# Binding a periplasmic heavy metal sensor

The binder covers a mostly helical surface of its target, a periplasmic heavy metal sensor from Ignavibacteriota. Basic side chains and glutamines line one end, a patch of leucine and isoleucine follows, and a neighbouring helix adds acidic and nonpolar groups.

Target sequence: MKKIFLTFLIICLSVTVNEAQKRPRQGNNAKPMQRIEQLEKLKLIEILNLNEETAVRFFSRRHDHQMKMRDLLDRRDQAINDLENDVKNDSQRNDAFFKDQINKMMTLENNISAQRENYIKSLSDLLSPLQISKLLVFESNFRRQVRETLMDRGRGQMNNQ

Starting minibinder, 73 residues: DAISELEYIKEYAEALKEYVEENKDDVSVKAVKILLNILKTRAKEIVSNDPSPEAEEILEEILDIIEEIEDLL

Co-folded model of the target and the binder:
């Protein structure tokens, strides 16, 4: 009875909204990344033996971690680029400036390490230690396998001259 | 927004269909079904939270693609 009522309620709540239709992203340039991402998700579901509820929660936490990590890594990349410029122009800087930059870099590295630790700790209520261990091994092996596939394709194409 | 996310889910489902077609002998049927249910549930949730004729049309397209994948399994 409640399931039938909820189904009717959902149908009756359909609402017309006059918003401009949004375009999909950039045509087919995203397809190779989507295929890699799909392979990754399918393999994780399989090797961790996830049910649907666990998989939804796991992928949500994984996505949140990836977003936070991307931000931290972008900050580190910017900081090292800025430091590279300062090193090239060292006559404009003193030891106190570089000591401060070293401290900022070490703080970024600590934040990156802490984010990785926080992610793994956040999984302990969802995954067993064995499942978390399989995740860590998988991520290392998967990244290596993707890189090797791309390098083999690049080498198989060519050679003239 | 809702339309952009639904279009992403549709593209994701289309790519998953191609992957299943190419790897029929190697795919885990259980893993594919779990992923399909995740996509279906998320798409229905998006439309429920922000309904429109466009959103409902994209949802129907997503559900058709999911059914096609299920038929390959």
């Amino acid at each position: 009875m409640k399931k039938i009522f909820l189904t009717f309620l959902i149908i009756c709540l359909s609402v017309t909204v006059n918003e401009a239709q949004k375009r999909p992203r950039q045509g087919n340039n995203a397809k190779p990344m989507q295929r890699i991402e799909q392979l990754e998700k399918l393999k994780l579901i399989e090797i961790l033996n996830l049910n649907e509820e666990t998989a939804v929660r796991f992928f949500s936490r994984r996505h949140d971690h990836q977003m936070k990590m991307r931000d931290l890594l972008d900050r580190r990349d910017q900081a090292i680029n800025d430091l590279e410029n300062d090193v090239k122009n060292d006559s404009q800087r003193n030891d106190a400036f570089f000591k401060d930059q070293i401290n900022k870099m070490m703080t970024l590295e600590n934040n990156i390490s802490a984010q990785r630790e926080n992610y793994i700790k956040s999984l302990s209520d969802l995954l067993s230690p064995l499942q978390i261990s399989k995740l860590l091994v998988f991520e290392s092996n998967f990244r290596r396998q993707v890189r090797e596939t791309l390098m083999d394709r690049g080498r198989g194409q060519m050679n003239n001259q | 927004d809702a339309i952009s996310e639904l279009e992403y889910i549709k593209e994701y489902a289309e790519a998953l269909k191609e992957y299943v077609e190419e790897n029929k002998d190697d795919v885990s049927v259980k893993a594919v079904k779990i992923l399909l249910n995740i996509l279906k549930t998320r798409a229905k949730e998006i439309v429920s939270n922000d309904p429109s004729p466009e959103a409902e049309e994209i949802l129907e397209e997503i559900l058709d693609i999911i059914e096609e994948i299920e038929d390959l399994l």

All structures and changes in binding here are computed, not measured.

On binder helix 1, Glu18 and Glu22 initially form salt bridges with target Lys31 and Arg35, while Tyr19 rests on target Leu39 and Leu42. Binder helix 2 lays Ala31, Val32, Ile34, Leu35 and Ile38 across target Leu42, Ile45, Glu52 and Val56. Each design is built on the running best and compared with it.

## The periphery and helix 1

The D1N, E7S variant shows no predicted gain or loss. Binder position 1 is in a loop and position 7 in helix 1, and neither holds a steady target contact before or after losing its negative charge. The pose shifts, but the starting design remains the running best.

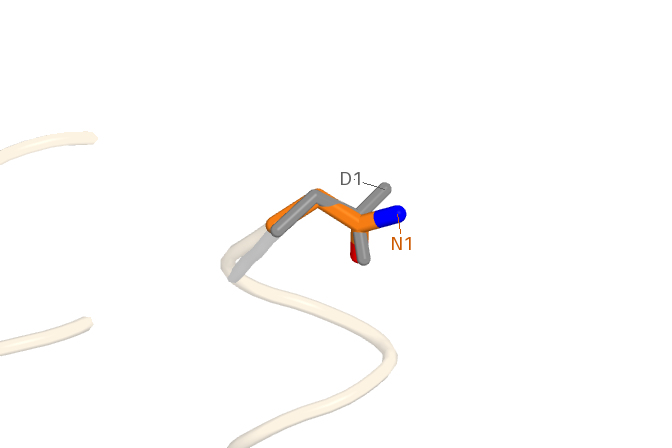
D1N, with the old binder overlaid on the new pose, the old side chain gray and the new orange; target residues, blue in close-ups, are too distant to appear. Dashes in these pictures mark polar contacts in a single prediction; some don't hold up in repeat predictions, and the text doesn't count them.

E45N is worth a look, because it leaves predicted binding about where it was. Neither the acid nor the amide at this helix 2 position engages the target steadily. The pose moves and binder Tyr8 meets target Phe5, to no clear benefit, so the mutation is not kept.

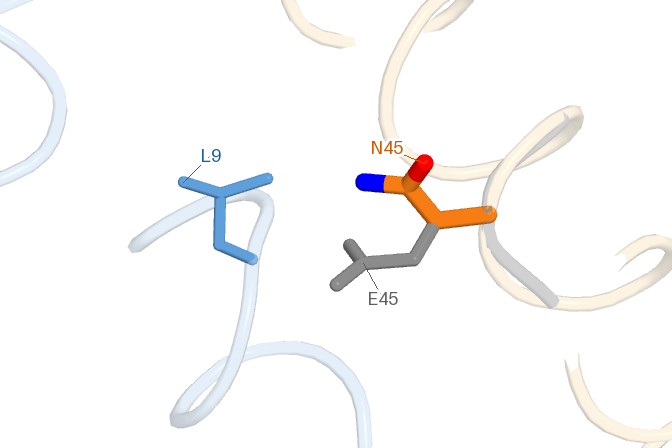
E45N with target Leu9, the old binder overlaid on the new pose.

So, the Y12Q, E14Q variant versus the running best: the variant is predicted to bind far tighter. In binder helix 1, Tyr12 lay against target Gln38 and made a backbone hydrogen bond to it; Gln12 retains only the packing. Gln14 grazes target Ala30, where Glu14 had no steady partner.

As the pose shifts, binder Tyr8 packs and hydrogen-bonds with target Gln34, and binder Ala15 settles on target Arg35. Removing a bulky ring may let the helix seat better, though neither mutation can be credited alone. Both are carried forward.

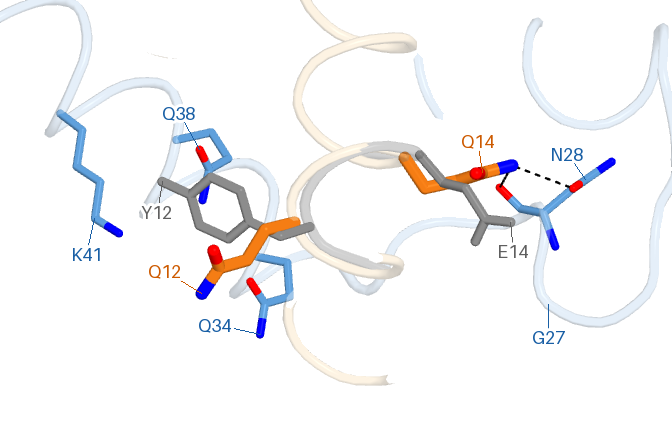
Y12Q and E14Q with target Gln34, Gln38 and Lys41, the old binder overlaid on the new pose.

## Around target Ile45 and Gln34

The I34R variant is one to drop, with far worse predicted binding. Ile34, on binder helix 2, sits against target Ile45, Asn51 and Glu52. Arginine retains only Ile45 of these and adds a hydrogen bond to the backbone of target Leu50. Helix 1 contacts change too: binder Tyr8 leaves target Gln34 for His63, and binder Glu11 and Gln12 bond to target Gln34 and Lys41. The new bonds apparently cannot replace the fit of a compact nonpolar side chain.

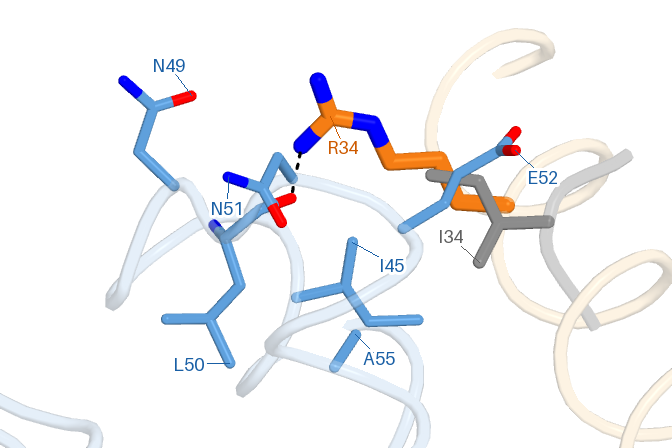
I34R among target Ile45, Leu50, Asn51 and Glu52.

E18K with A31L deserves a look, because it severely impairs predicted binding. Beforehand, binder Glu18 pairs with target Arg35, and binder Ala31 lies against target Ile45. The variant cannot be placed reliably on the target, so its contacts are unknown. Charge repulsion at 18 and crowding at 31 are both plausible, and the pair is discarded.

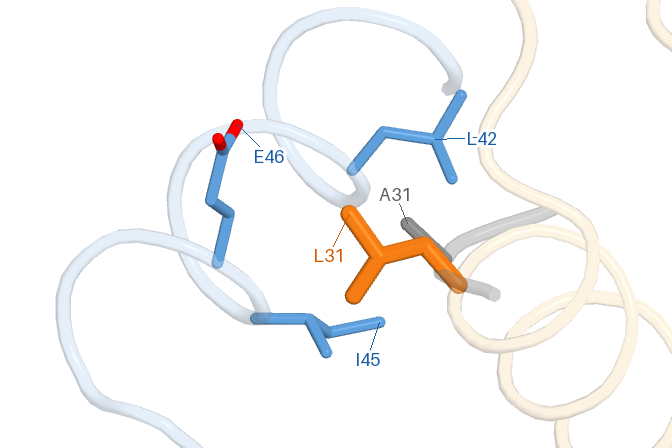
A31L with target Leu42, Ile45 and Glu46.

So, the Y8F, E11L variant versus the running best: they are expected to bind about equally. Binder Phe8 still leans on target Gln34 but lacks the hydroxyl for tyrosine's hydrogen bond. Binder Leu11 packs against target Ala30 and Gln34, whereas Glu11 only brushed Lys31 and Gln34. Added packing may offset the lost bond, and neither mutation is kept.

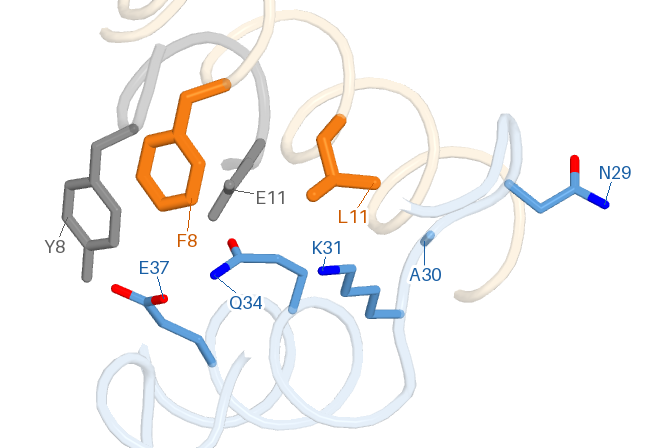
Y8F and E11L with target Ala30, Lys31 and Gln34.

## From target Gln38 to Phe59

The Y19V, L39Y variant is a keeper, predicted to bind better. On binder helix 1, Tyr19 covered target Leu39 and Leu42, while the smaller valine meets target Phe8 and Arg35. On helix 2, binder Leu39 had no steady contact, but tyrosine hydrogen-bonds to target Gln38 and Lys41.

Elsewhere, binder Glu11 and Gln12 gain hydrogen bonds to target Gln34 and Lys41, binder Glu18 packs against target Arg35, and binder Tyr8 releases target Gln34. The reach and polar tip of Tyr39 offer a reasonable explanation, but the gain belongs to the pair, and both join the running best.

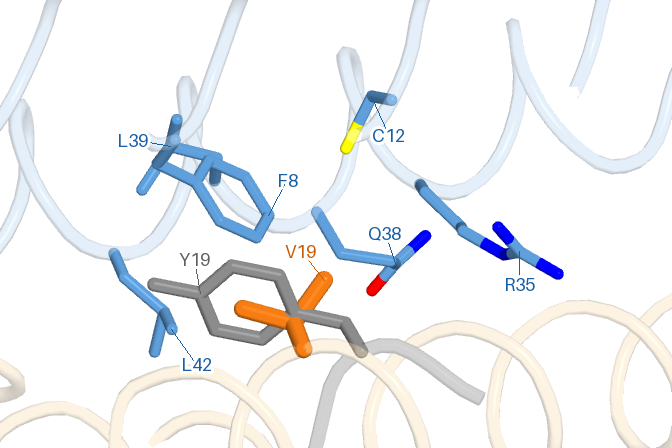
Y19V with target Phe8, Arg35, Leu39 and Leu42.

I38V is worth a look, because it improves predicted binding. Valine at this helix 2 position preserves isoleucine's contacts with target Ala55 and Val56 and also reaches Phe59. Binder Tyr8 now rests on target His63, and binder Gln12 bonds to target Glu37 and Gln38, although binder Ala31 loses target Leu42. Valine is still branched and nonpolar but one carbon smaller, which may allow a closer approach. This becomes the running best.

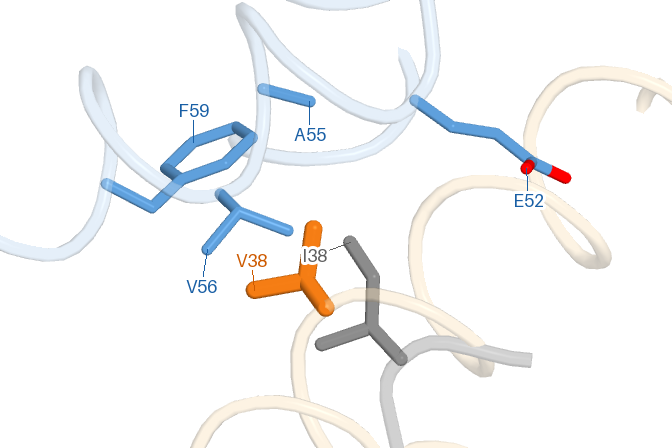
I38V facing target Glu52, Ala55, Val56 and Phe59.

## The polar rim and its neighbours

So, the E11Q variant versus the running best: modelled binding is about the same. Binder Glu11 hydrogen-bonds to target Gln34, which glutamine merely skims. Binder Glu18 also trades its salt bridge to target Lys31 and its packing on Arg35 for contacts with target Asn29 and Ala30. Glu11 stays, though its bond seems dispensable.

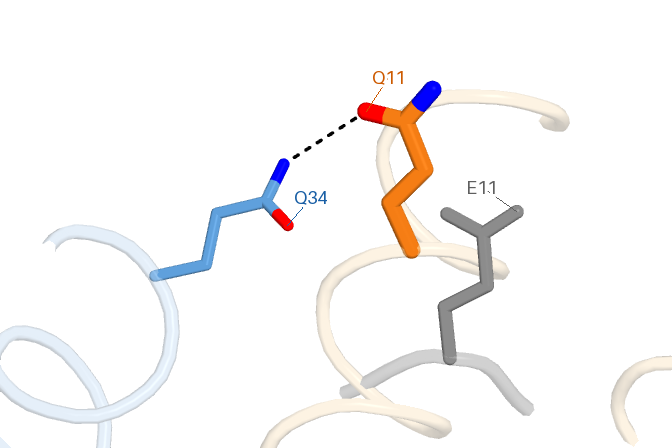
E11Q beside target Gln34.

The E11S variant brings no computed gain and no loss. Serine's hydroxyl preserves the hydrogen bond to target Gln34 from a shorter, neutral side chain. Binder position 11 therefore appears to need neither length nor charge, and the running best is unchanged.

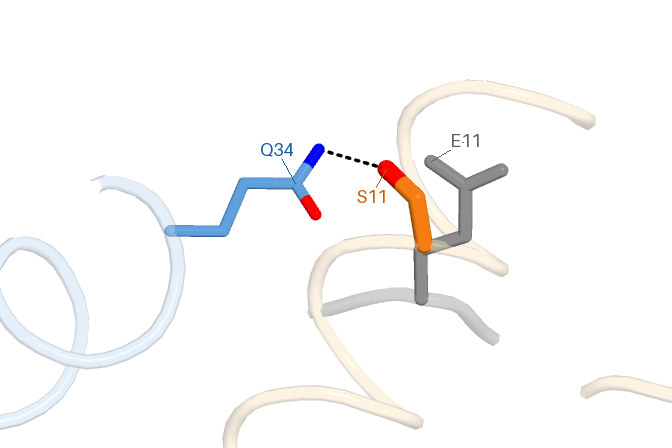
E11S beside target Gln34.

N37W with R42S merits a look, because it hardly moves predicted binding. On binder helix 2, Trp37 lies against target Glu52 just as asparagine did. Ser42 makes glancing contact with target Val56, where Arg42 had no steady partner. The large ring finds no additional target residue, and the pair is left behind.

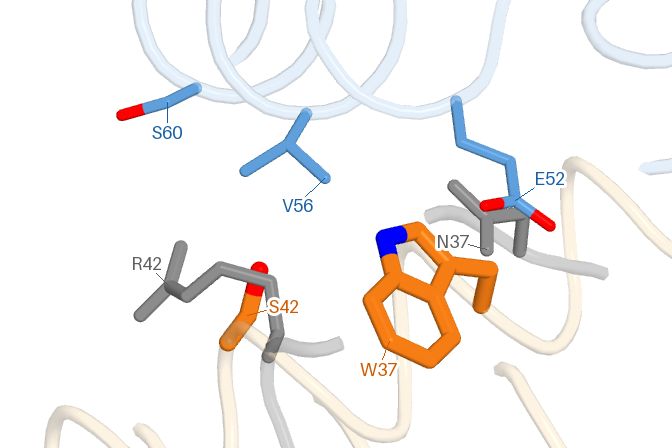
N37W and R42S with target Glu52, Val56 and Ser60.

So, the E5I, V19Y variant versus the running best: the prediction is roughly a tie. Binder position 5 has no lasting contact either way. The restored Tyr19 covers target Leu39 and Leu42, where valine touched Arg35, Gln38 and Leu39. Binder Leu16 loses target Leu42, binder Glu18 exchanges target Lys31 for Ala30, and binder Ser28 switches from packing to hydrogen bonding with target Glu46.

Neither mutation is kept. The tie suggests that Tyr39 mattered more than Val19 in their joint gain, although the background now differs.

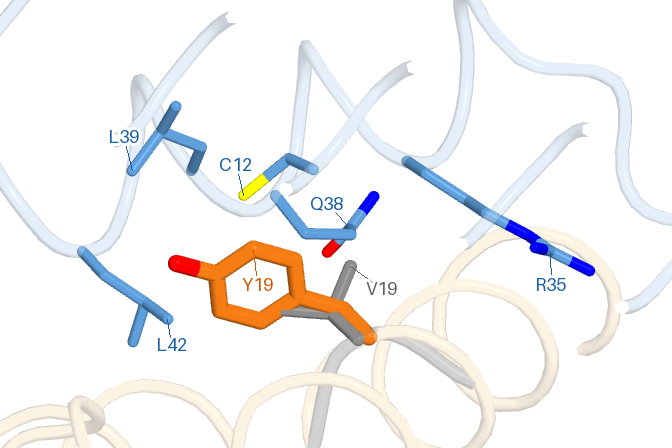
V19Y with target Arg35, Gln38, Leu39 and Leu42, the old binder overlaid on the new pose.

The E18R variant neither gains nor loses in predicted binding. Binder Glu18 forms salt bridges with target Lys31 and Arg35; arginine gives these up and lies against Arg35, positive charge beside positive charge. The contacts do not explain this tolerance. It does cast suspicion on A31L in the E18K, A31L design, though lysine and arginine need not behave alike. Glu18 is retained.

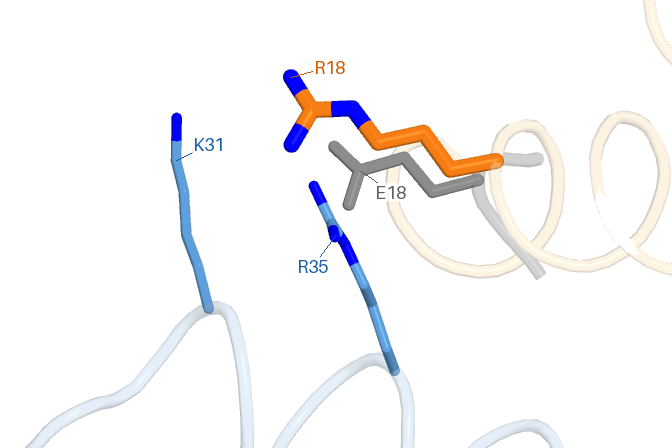
E18R with target Lys31 and Arg35.

Y8F with Q12N is worth examining, because expected binding stays level. Binder Phe8 remains against target His63 without the hydrogen bond. The shorter Asn12 still bonds to target Gln38 but no longer to Glu37 or Lys41, and binder Glu18 swaps its bridge to target Lys31 for packing on Ala30. Such polar bonds may add little because water competes for them. The running best stands.

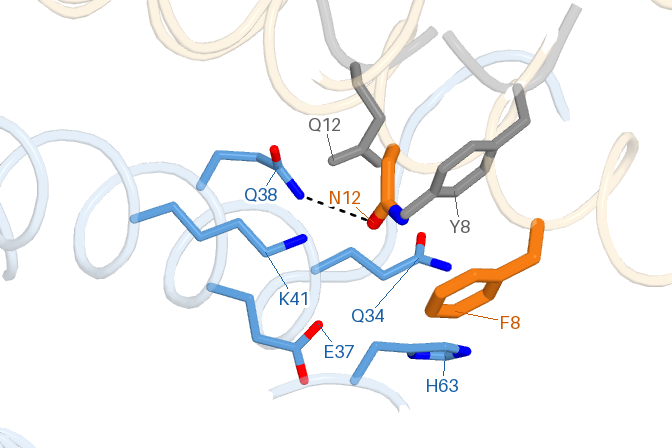
Y8F and Q12N with target Glu37, Gln38, Lys41 and His63.

So, the N37F, Y39Q variant versus the running best: they are predicted to bind about alike. Binder Phe37 keeps asparagine's contact with target Glu52 and adds Val56, while binder Gln39 keeps the bond to target Gln38 and loses Lys41. Binder Ile34 gains target Asn51, but binder Tyr8 loses its packing on target His63, and Gln12 its bonds to target Glu37 and Gln38. These changes may cancel, and the pair is not adopted.

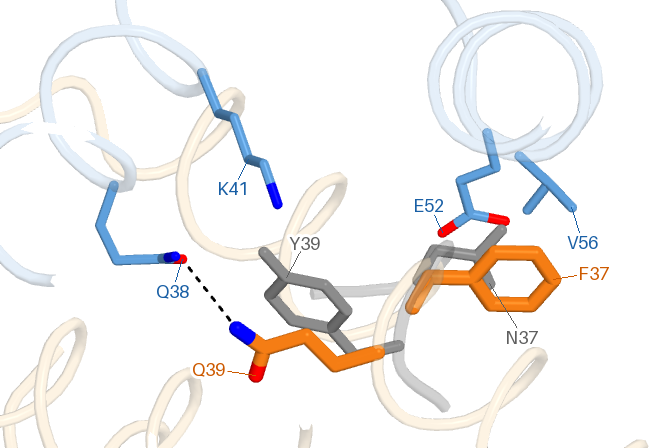
N37F and Y39Q with target Gln38, Lys41, Glu52 and Val56.

The E11F, E22I variant gives no predicted advantage or penalty. Binder Phe11 loses the bond to target Gln34 and finds no steady replacement. Binder Ile22 gives up the salt bridge to target Arg35, only brushing that residue and target Ile11. Binder Glu18 again trades its bridge to target Lys31 for contacts with Ala30. The replaced acids seem inessential, but the running best keeps them.

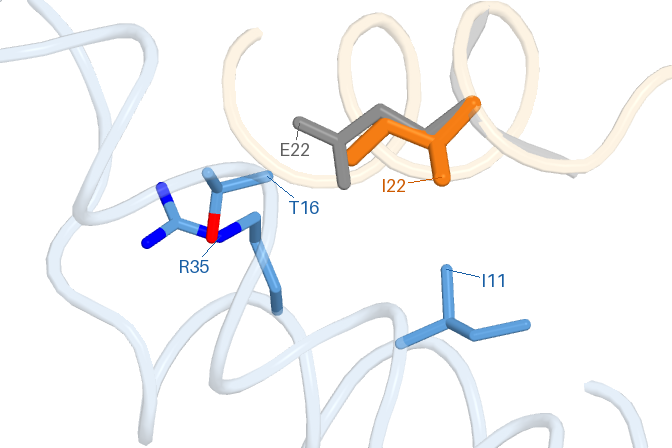
E22I with target Ile11, Thr16 and Arg35, the old binder overlaid on the new pose.

## The whole interface

The best design overall carries Y12Q, E14Q, Y19V, I38V and L39Y. It is predicted to bind far better than the start, with a confidently modelled interface.

Final sequence: DAISELEYIKEQAQALKEVVEENKDDVSVKAVKILLNVYKTRAKEIVSNDPSPEAEEILEEILDIIEEIEDLL

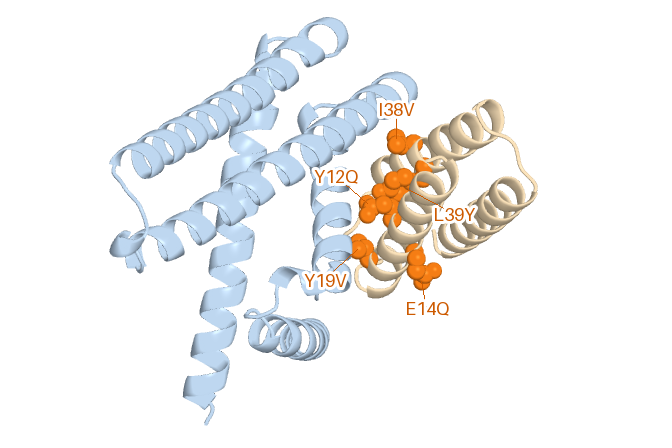
The final complex, with the target pale blue, the binder pale orange and the side chains that differ from the start as orange spheres.

The predictions favor a compact nonpolar face on binder helix 2. Ala31, Val32, Ile34 and Leu35 cover target Leu42 and Ile45, supported by Leu16 from helix 1. At binder position 38, valine is preferred to isoleucine against target Ala55, Val56 and Phe59.

Near target Gln38 and Lys41, the favored designs offer neutral hydrogen-bonding groups: an amide at binder position 12, and tyrosine or glutamine at 39. That evidence comes from paired mutations, so individual contributions remain uncertain. Binder position 8 accepts tyrosine or phenylalanine, 19 accepts valine or tyrosine, and 11, 18, 22 and 37 tolerate quite different chemistry without predicted improvement.

The predictions argue against arginine in place of binder Ile34 and, less certainly, against extra bulk at position 31. They favor preserving the close nonpolar fit around target Ile45 while supplying polar partners alongside it.